# Fitting a minibinder to a thioesterase domain

The target, a thioesterase domain-containing protein from Pseudomonadota: MSETGPTKDDGRGAFSTAGPGAAGKTGLELMRGGIGADMSGRPGIGRSLNFWLAEVDDGRVVFEGEPGKESLNPLGIIHGGWMLTIIDSACGCATMTALEAGIGYTTLETKVNMVRAIQPNSGVYRCEGVLLARGRQIITSEAKVIGPDGKLYAHGTSTCMVLRPKS

The starting design, an 84-residue minibinder: SNIRIELSSINVFEEIEVIIVNYDIIDVETDEVVFRVKVVEDGKDGRINVVVIPIIGDDVGKTKVFEVESWDDEKVLELVRSLQ

Backbone model:
Amino acid sequence: MSETGPTKDDGRGAFSTAGPGAAGKTGLELMRGGIGADMSGRPGIGRSLNFWLAEVDDGRVVFEGEPGKESLNPLGIIHGGWMLTIIDSACGCATMTALEAGIGYTTLETKVNMVRAIQPNSGVYRCEGVLLARGRQIITSEAKVIGPDGKLYAHGTSTCMVLRPKS
Amino acid sequence: SNIRIELSSINVFEEIEVIIVNYDIIDVETDEVVFRVKVVEDGKDGRINVVVIPIIGDDVGKTKVFEVESWDDEKVLELVRSLQ
């Protein structure tokens, strides 16, 4: 793991298997290449929000993140949108791990249930995304944000459409 | 067991023949939402998934997915009751 900063994640669609630099790799291979790596220098939501890809398996990813001052709401606590974003990223990347080379996805819906607010300077949070259903066209997933205290902070589900060329 | 269902949203994606319907499941005694349900109907694949999401208590994050042949409000309530 790099100790110098977060690994980039561009959010949904950022690691499309159809995109530049993806030739010949499955979604799982692409996601595994993103663990702890300094991505090309392109801006991305994970860099902006200080979360990064930590673990990748078939149908499962884990992001880690440490939201900072850039994510504060006007009351001085971490904006709920930080958790929405990391959940959306975990669901989308879990979906990506199930895709063949040259196949992408797009998110149709992400919904989140907020359980606990994140306080500034409270440590590293983990967001595990897993697939619930793997259809040919539609993949459904869920993700949970767990704090350094072991407690649940948010839970969400997402529905993604698989982008297949017409045959 | 004493629950009612409320429609929250319907999203229709005509080009891909997908409908996503969200419900709130409300405890009648407390008037609190205790589950959320997402129905994903994929007309091209002929698949319907009912995603039952506990949102309070010790079961938060223990989502269950049921593949069904058809659905209506009563079917959704039946599936939720099976988890109570």

The site is a face of target strands carrying Leu108, Glu109, Lys111, Asn113, Leu132, Thr140, Thr157 and Thr159, bordered by a loop from Gly135 to Gln137. Residues numbered above 100 always belong to the target, and the rest to the binder. All structures, and all verdicts on whether binding rises, falls or holds, are computed rather than measured. Each trial is compared with the baseline, the best design so far.

## The Gln137 loop and the binder's first strands

Problem 1. Asp42, on the binder's third strand, hydrogen-bonds to target Gln137 and packs against Gln137 and Ile138. Is the D42N variant predicted to bind more tightly than the baseline?

Solution. No; predicted binding is far weaker. Asn42 only grazes those residues, and nearby Asp45 loses its hydrogen bond to the Gln137 backbone. Since asparagine is about the same size as aspartate, the carboxylate itself probably matters.

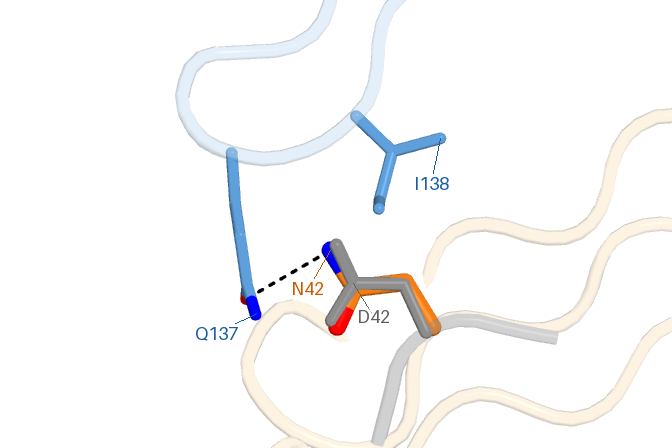
D42N beside Gln137 and Ile138, with the old side chain gray, the new one orange and target residues blue. In every panel, a dashed line is a polar contact in that particular model; the description keeps to bonds found in a majority of the models.

Problem 2. On strand 1, Ser8 has no steady contact, Ser9 brushes target Glu109 and Phe13 packs against Leu108. Do S8Y, S9R and F13K together cost anything in predicted binding?

Solution. Yes, a great deal. Tyr8 reaches Lys111, but Arg9 finds no steady partner and Lys13 hardly meets Leu108. Binder Arg36 now sits near the similarly charged Lys111, while Asn22 loses its packing there and Asp45 its bond to Gln137. Lost hydrophobic cover on Leu108 may contribute, though no mutation is isolated.

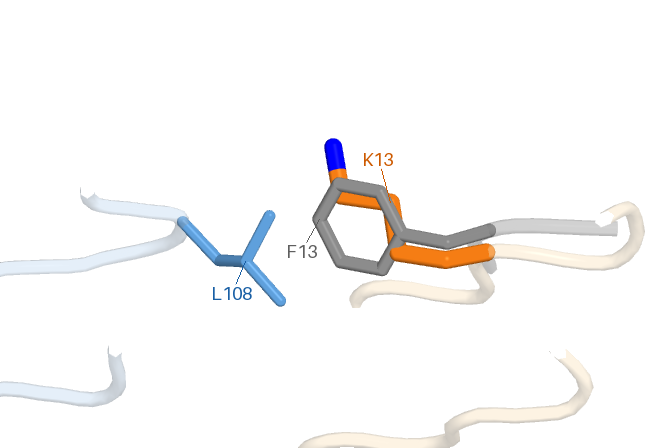
F13K beside target Leu108.

Problem 3. Ile19, on strand 2, makes no steady contact with the target. Is predicted binding worse or better with I19V?

Solution. Neither, so the baseline stays. Val19 also stays clear of the target, and both side chains are branched hydrophobes well suited to a strand.

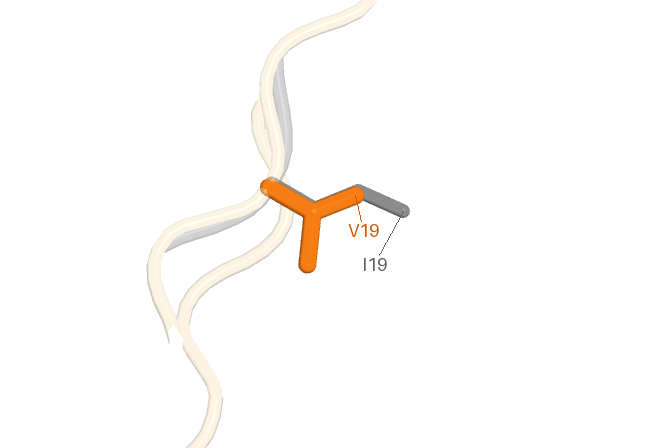
I19V, with no target residue close enough to draw.

Problem 4. Asp42 bonds to target Gln137, which loop residue Lys44 brushes, while Gly61 lies lightly against Glu142, Lys144 and His155. Up, down or flat: predicted binding after D42N, K44Y and G61E?

Solution. Far down. The variant cannot be placed reliably on the target, so its contacts are unknown. D42N was damaging alone and could account for the drop, leaving the other mutations unjudged.

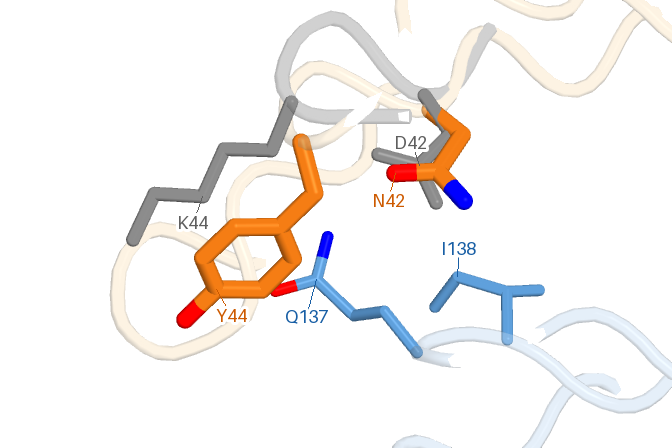
D42N and K44Y near Gln137 and Ile138, with the variant laid onto the baseline's pose.

## Strand 4 and the binder's loops

Problem 5. Ile53, on strand 4, packs against target Thr157. Say we engineer I53T into the binder. Do we expect a gain, a loss or no real change in binding?

Solution. A predicted gain, and I53T enters the baseline. Thr53 only skims His155 and Thr157, while binder Arg36 gains a hydrogen bond to Asn113. A smaller, polar side chain may suit these polar neighbors, but the contacts do not settle the cause.

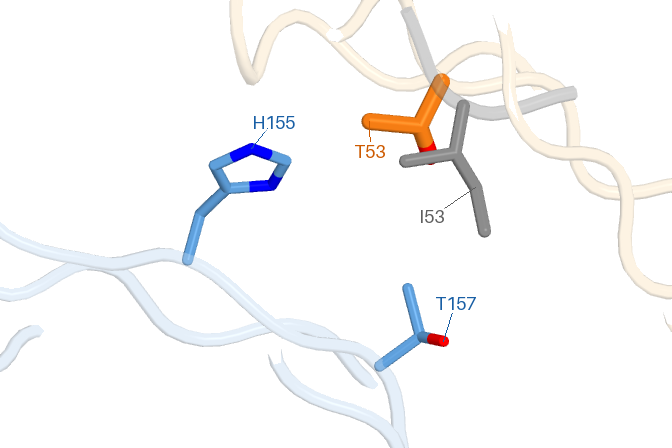
I53T beside target His155 and Thr157.

Problem 6. In the new baseline, loop residue Asp45 hydrogen-bonds to the target backbone at Arg136 and Gln137. What is the predicted binding outcome of D45E?

Solution. No meaningful shift, and Asp45 stays. Glu45 keeps those bonds and adds packing on Arg136, while Gly61 loses a backbone hydrogen bond to Lys144. The target loop seems to accept a carboxylate at either length.

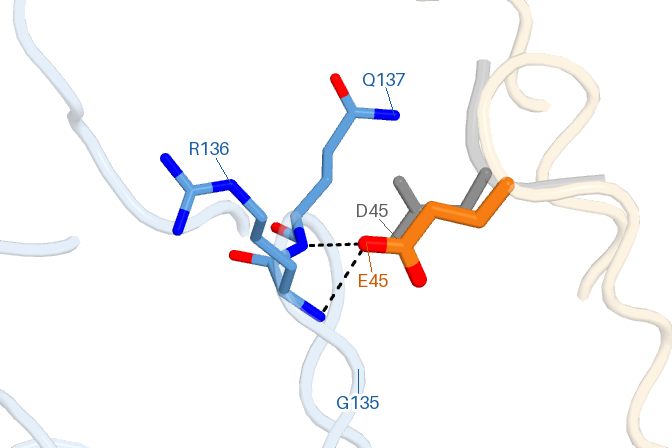
D45E beside target Gly135, Arg136 and Gln137.

Problem 7. Val60, in a binder loop, rests on target Leu152. Should the V60R variant bind more tightly than the baseline?

Solution. No; it is predicted to bind far more weakly, and no trustworthy pose emerges. A long, charged side chain is probably a poor substitute at this small hydrophobic contact.

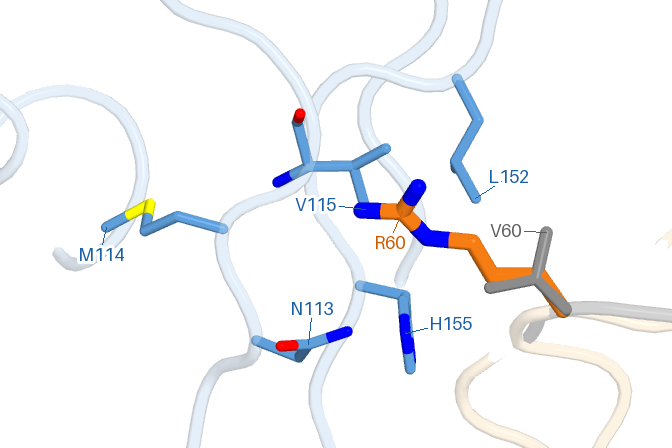
V60R near Asn113, Val115, Leu152 and His155, with the variant laid onto the baseline's pose.

Problem 8. Asn49, on strand 4, only brushes target Ala133. Does N49H cost anything in predicted binding?

Solution. No cost, but no gain either, so it is not kept. His49 packs against Ala133 and Thr140 and hydrogen-bonds to Thr140. The contacts do not explain why these additions bring no benefit.

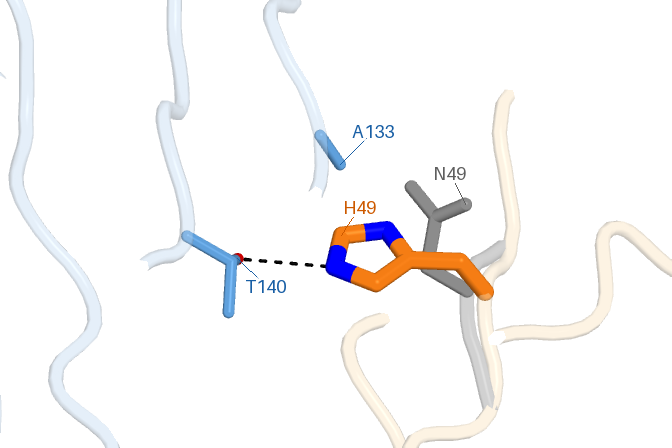
N49H beside target Ala133 and Thr140.

## Around Glu109, the Gln137 loop and the neighboring strands

Problem 9. Strand 1 residue Asn11 hydrogen-bonds to target Glu109 in the starting design, but only grazes it in the baseline. Is predicted binding worse or better with N11H?

Solution. Neither; Asn11 stays. His11 touches Glu109 just as lightly. Arg36 loses its hydrogen bond to Asn113 without apparent penalty, which suggests that this bond alone does not explain the gain from I53T.

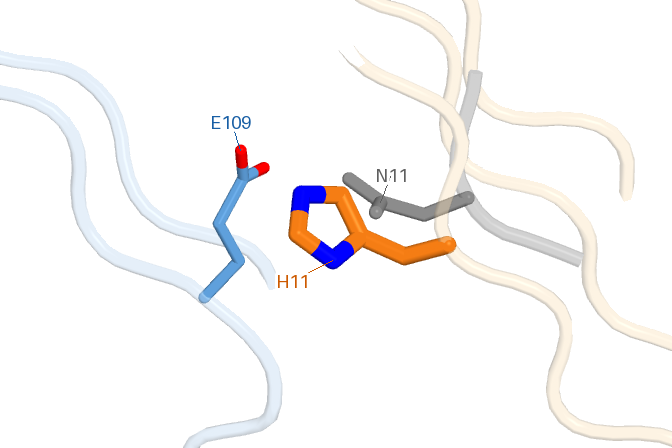
N11H beside target Glu109.

Problem 10. Asp42 hydrogen-bonds to target Gln137 and packs against Ile138 in the baseline. Up, down or flat: predicted binding after D42W?

Solution. Sharply down, with no dependable placement on the target. Tryptophan removes the charge and adds a bulky ring. Since the much smaller asparagine also fares badly, loss of the carboxylate is the likeliest shared cause.

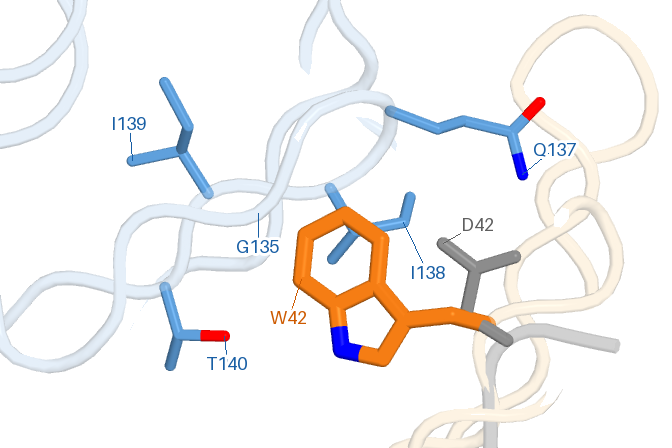
D42W near Gly135, Gln137, Ile138 and Thr140, with the variant laid onto the baseline's pose.

Problem 11. Arg47, on strand 4, hydrogen-bonds to the backbone of target Arg134. Say we introduce R47D. Gain, loss or no real change in predicted binding?

Solution. No real change, and Arg47 stays. Asp47 gives up the bond and just brushes Gly135. Tolerance of a charge reversal suggests that this contact contributes little.

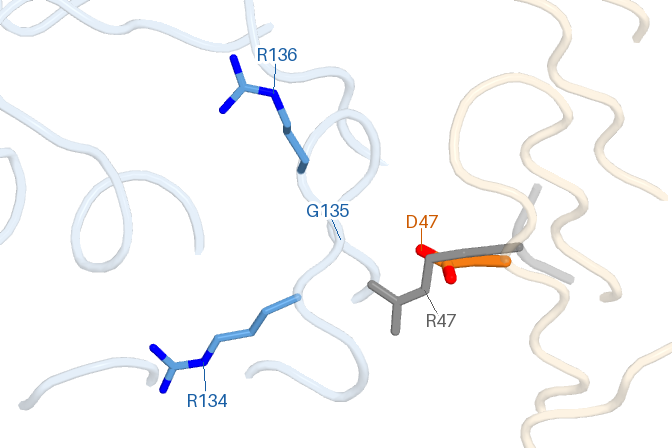
R47D beside target Arg134, Gly135 and Arg136.

Problem 12. Val40, on strand 3, packs against target Thr159. What binding outcome is expected from V40I?

Solution. No meaningful shift is predicted, so the baseline stands. Ile40 keeps Thr159 and also reaches Thr140, while Gly61 loses its backbone bond to Lys144. There appears to be room for an extra methyl group, but little reward for it.

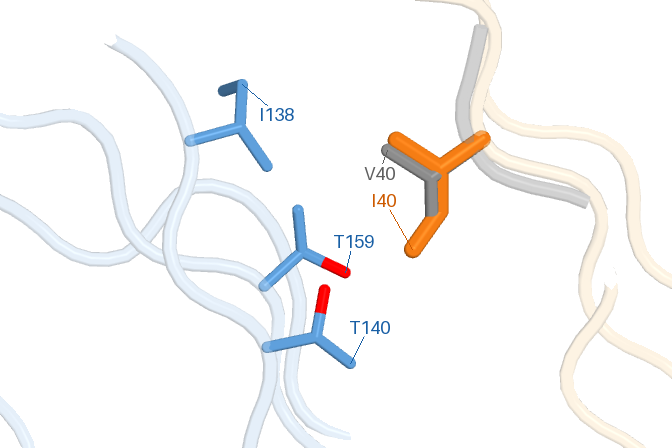
V40I among target Ile138, Thr140 and Thr159.

Problem 13. Loop residue Ile55 lies against target Asn113. Is the I55V variant predicted to bind more tightly than the baseline?

Solution. No, modelled binding is essentially unchanged, and Ile55 stays. Val55 still packs against Asn113, so the shorter branched side chain seems sufficient.

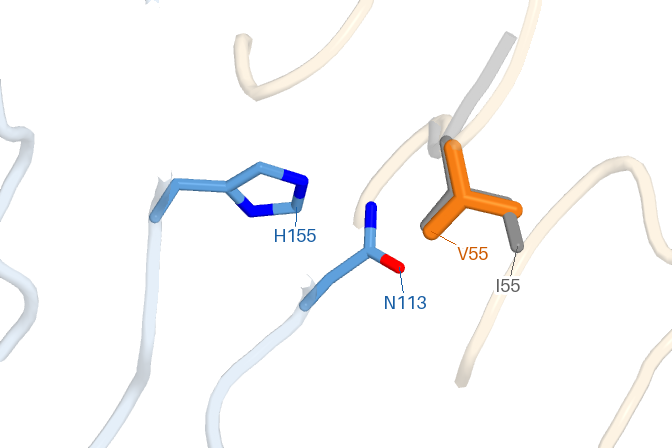
I55V beside target Asn113 and His155.

Problem 14. Asn11 still makes only glancing contact with target Glu109. Does N11S cost anything in predicted binding?

Solution. No; it holds level, and the baseline is unchanged. The shorter Ser11 has no steady target contact, suggesting that there is little to lose here.

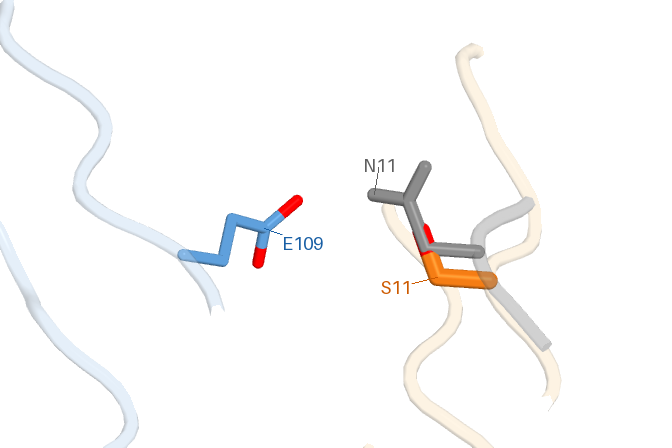
N11S near target Glu109.

Problem 15. Loop residue Thr63 packs against target Leu132 and hydrogen-bonds to Glu142. Is predicted binding worse or better with T63D?

Solution. Neither, so Thr63 stays. Asp63 keeps the Leu132 contact but puts a negative charge beside Glu142, and Gly61 loses its bond to Lys144. New packing of Ile16 on Leu108, Arg36 on Asn113 and Val51 on Leu132 may offset the repulsion.

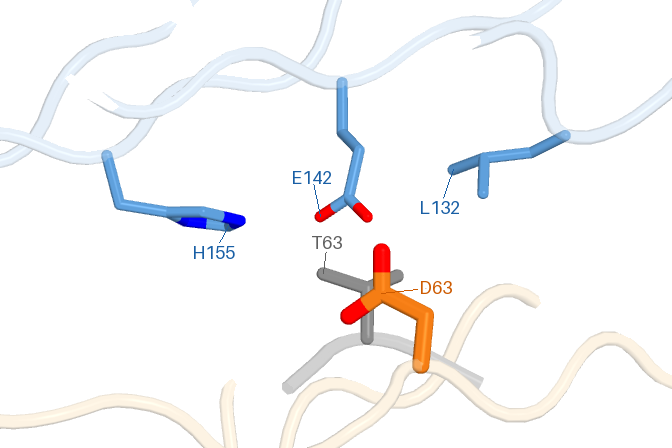
T63D among target Leu132, Glu142 and His155.

## Across the strand face, from Glu109 to Leu132

Problem 16. Asn22, on strand 2, hydrogen-bonds to target Glu109 and packs against Lys111. Arg36, on strand 3, bonds to Asn113, and Val51, on strand 4, skims Leu132, Thr140 and Thr157. Up, down or flat: predicted binding after N22H, R36Q and V51F?

Solution. Up, and all three join the baseline. His22 keeps the old contacts and adds packing on Glu109, Gln36 preserves the Asn113 bond, and Phe51 packs against Leu132, Ala133 and Thr140. Thr63 gains a backbone bond to Glu142, while Val40's packing on Thr159 and Gly61's bond to Lys144 disappear. Filling a hydrophobic patch and removing a positive charge near Lys111 could both help, but the credit cannot be divided.

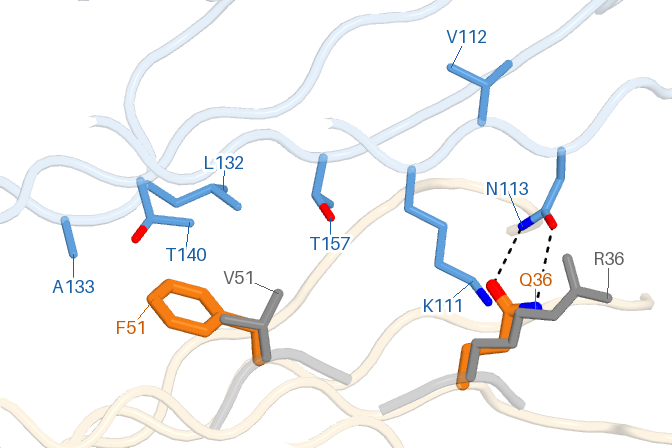
V51F and R36Q, with target Lys111, Asn113, Leu132, Ala133, Thr140 and Thr157.

Problem 17. His22 bonds to target Glu109 and packs against it and Lys111, Phe51 covers Leu132, Ala133 and Thr140, and Gly61 brushes Glu142, Lys144 and His155. Say we make H22K, F51N and G61Y together. Do we expect a gain, a loss or no real change in binding?

Solution. A predicted loss, so none is kept. Lys22 forms a salt bridge with Glu109, and Tyr61 packs against Asn113, Val115, Leu152 and His155, with a backbone bond to Lys144. Ile16 also reaches Leu108. However, Asn51 scarcely meets Leu132 and Thr140, Val60 leaves Leu152, and Ile20 loses its packing on Glu109. Lost hydrophobic packing may outweigh the additions, though no single mutation can be blamed.

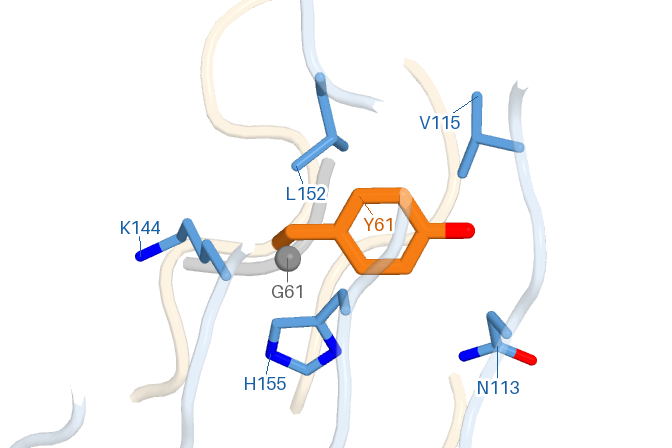
G61Y among target Asn113, Val115, Lys144, Leu152 and His155.

Problem 18. Asn11 remains in light contact with target Glu109. What is the predicted binding outcome of N11K?

Solution. No meaningful shift, and Asn11 stays. Despite its opposite charge, Lys11 makes no steady contact with Glu109. Val40 regains Thr159, while Ile20 loses Leu108. As with histidine and serine, the position seems too peripheral to matter much.

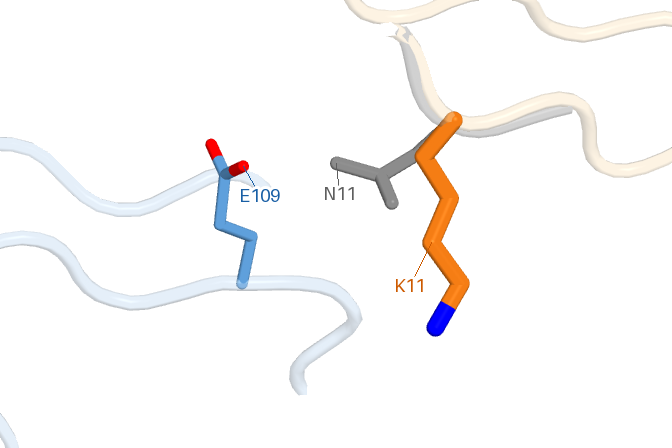
N11K near target Glu109.

## What this target wants from a binder

The best design carries N22H, R36Q, V51F and I53T. It is predicted to bind far better than the starting design, with a confidently modelled interface.

Its sequence: SNIRIELSSINVFEEIEVIIVHYDIIDVETDEVVFQVKVVEDGKDGRINVFVTPIIGDDVGKTKVFEVESWDDEKVLELVRSLQ

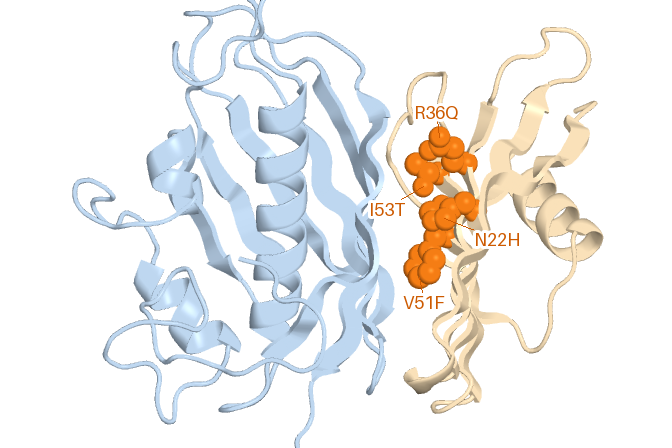
The final complex, with the target pale blue, the binder pale orange and side chains that differ from the start as orange spheres.

The predictions favor acidic binder residues at the target's Gln137 loop: aspartate at 42, and aspartate or glutamate at 45. They also favor hydrophobic side chains on the target's leucines, with Phe13 on Leu108, Phe51 on Leu132 and Val60 on Leu152, although the evidence for the phenylalanines comes only from combined mutations.

Over the polar middle of the site, the favored design places a small threonine at 53, His22 against Glu109 and Lys111, and a neutral Gln36 at Asn113. Lys38 forms a salt bridge with Glu109 and hydrogen-bonds to Thr157 and Thr159, while Ile16, Val18, Ile20 and Val65 add packing. These last positions were never mutated, so their importance is inferred from the modelled contacts.

Positions 11, 19, 40, 47, 49, 55 and 63 tolerate the substitutions tried, and extra contacts alone do not guarantee a predicted gain. The predictions argue most clearly against replacing Asp42 with asparagine or tryptophan and against arginine at 60, and more tentatively against trading either phenylalanine for a polar side chain.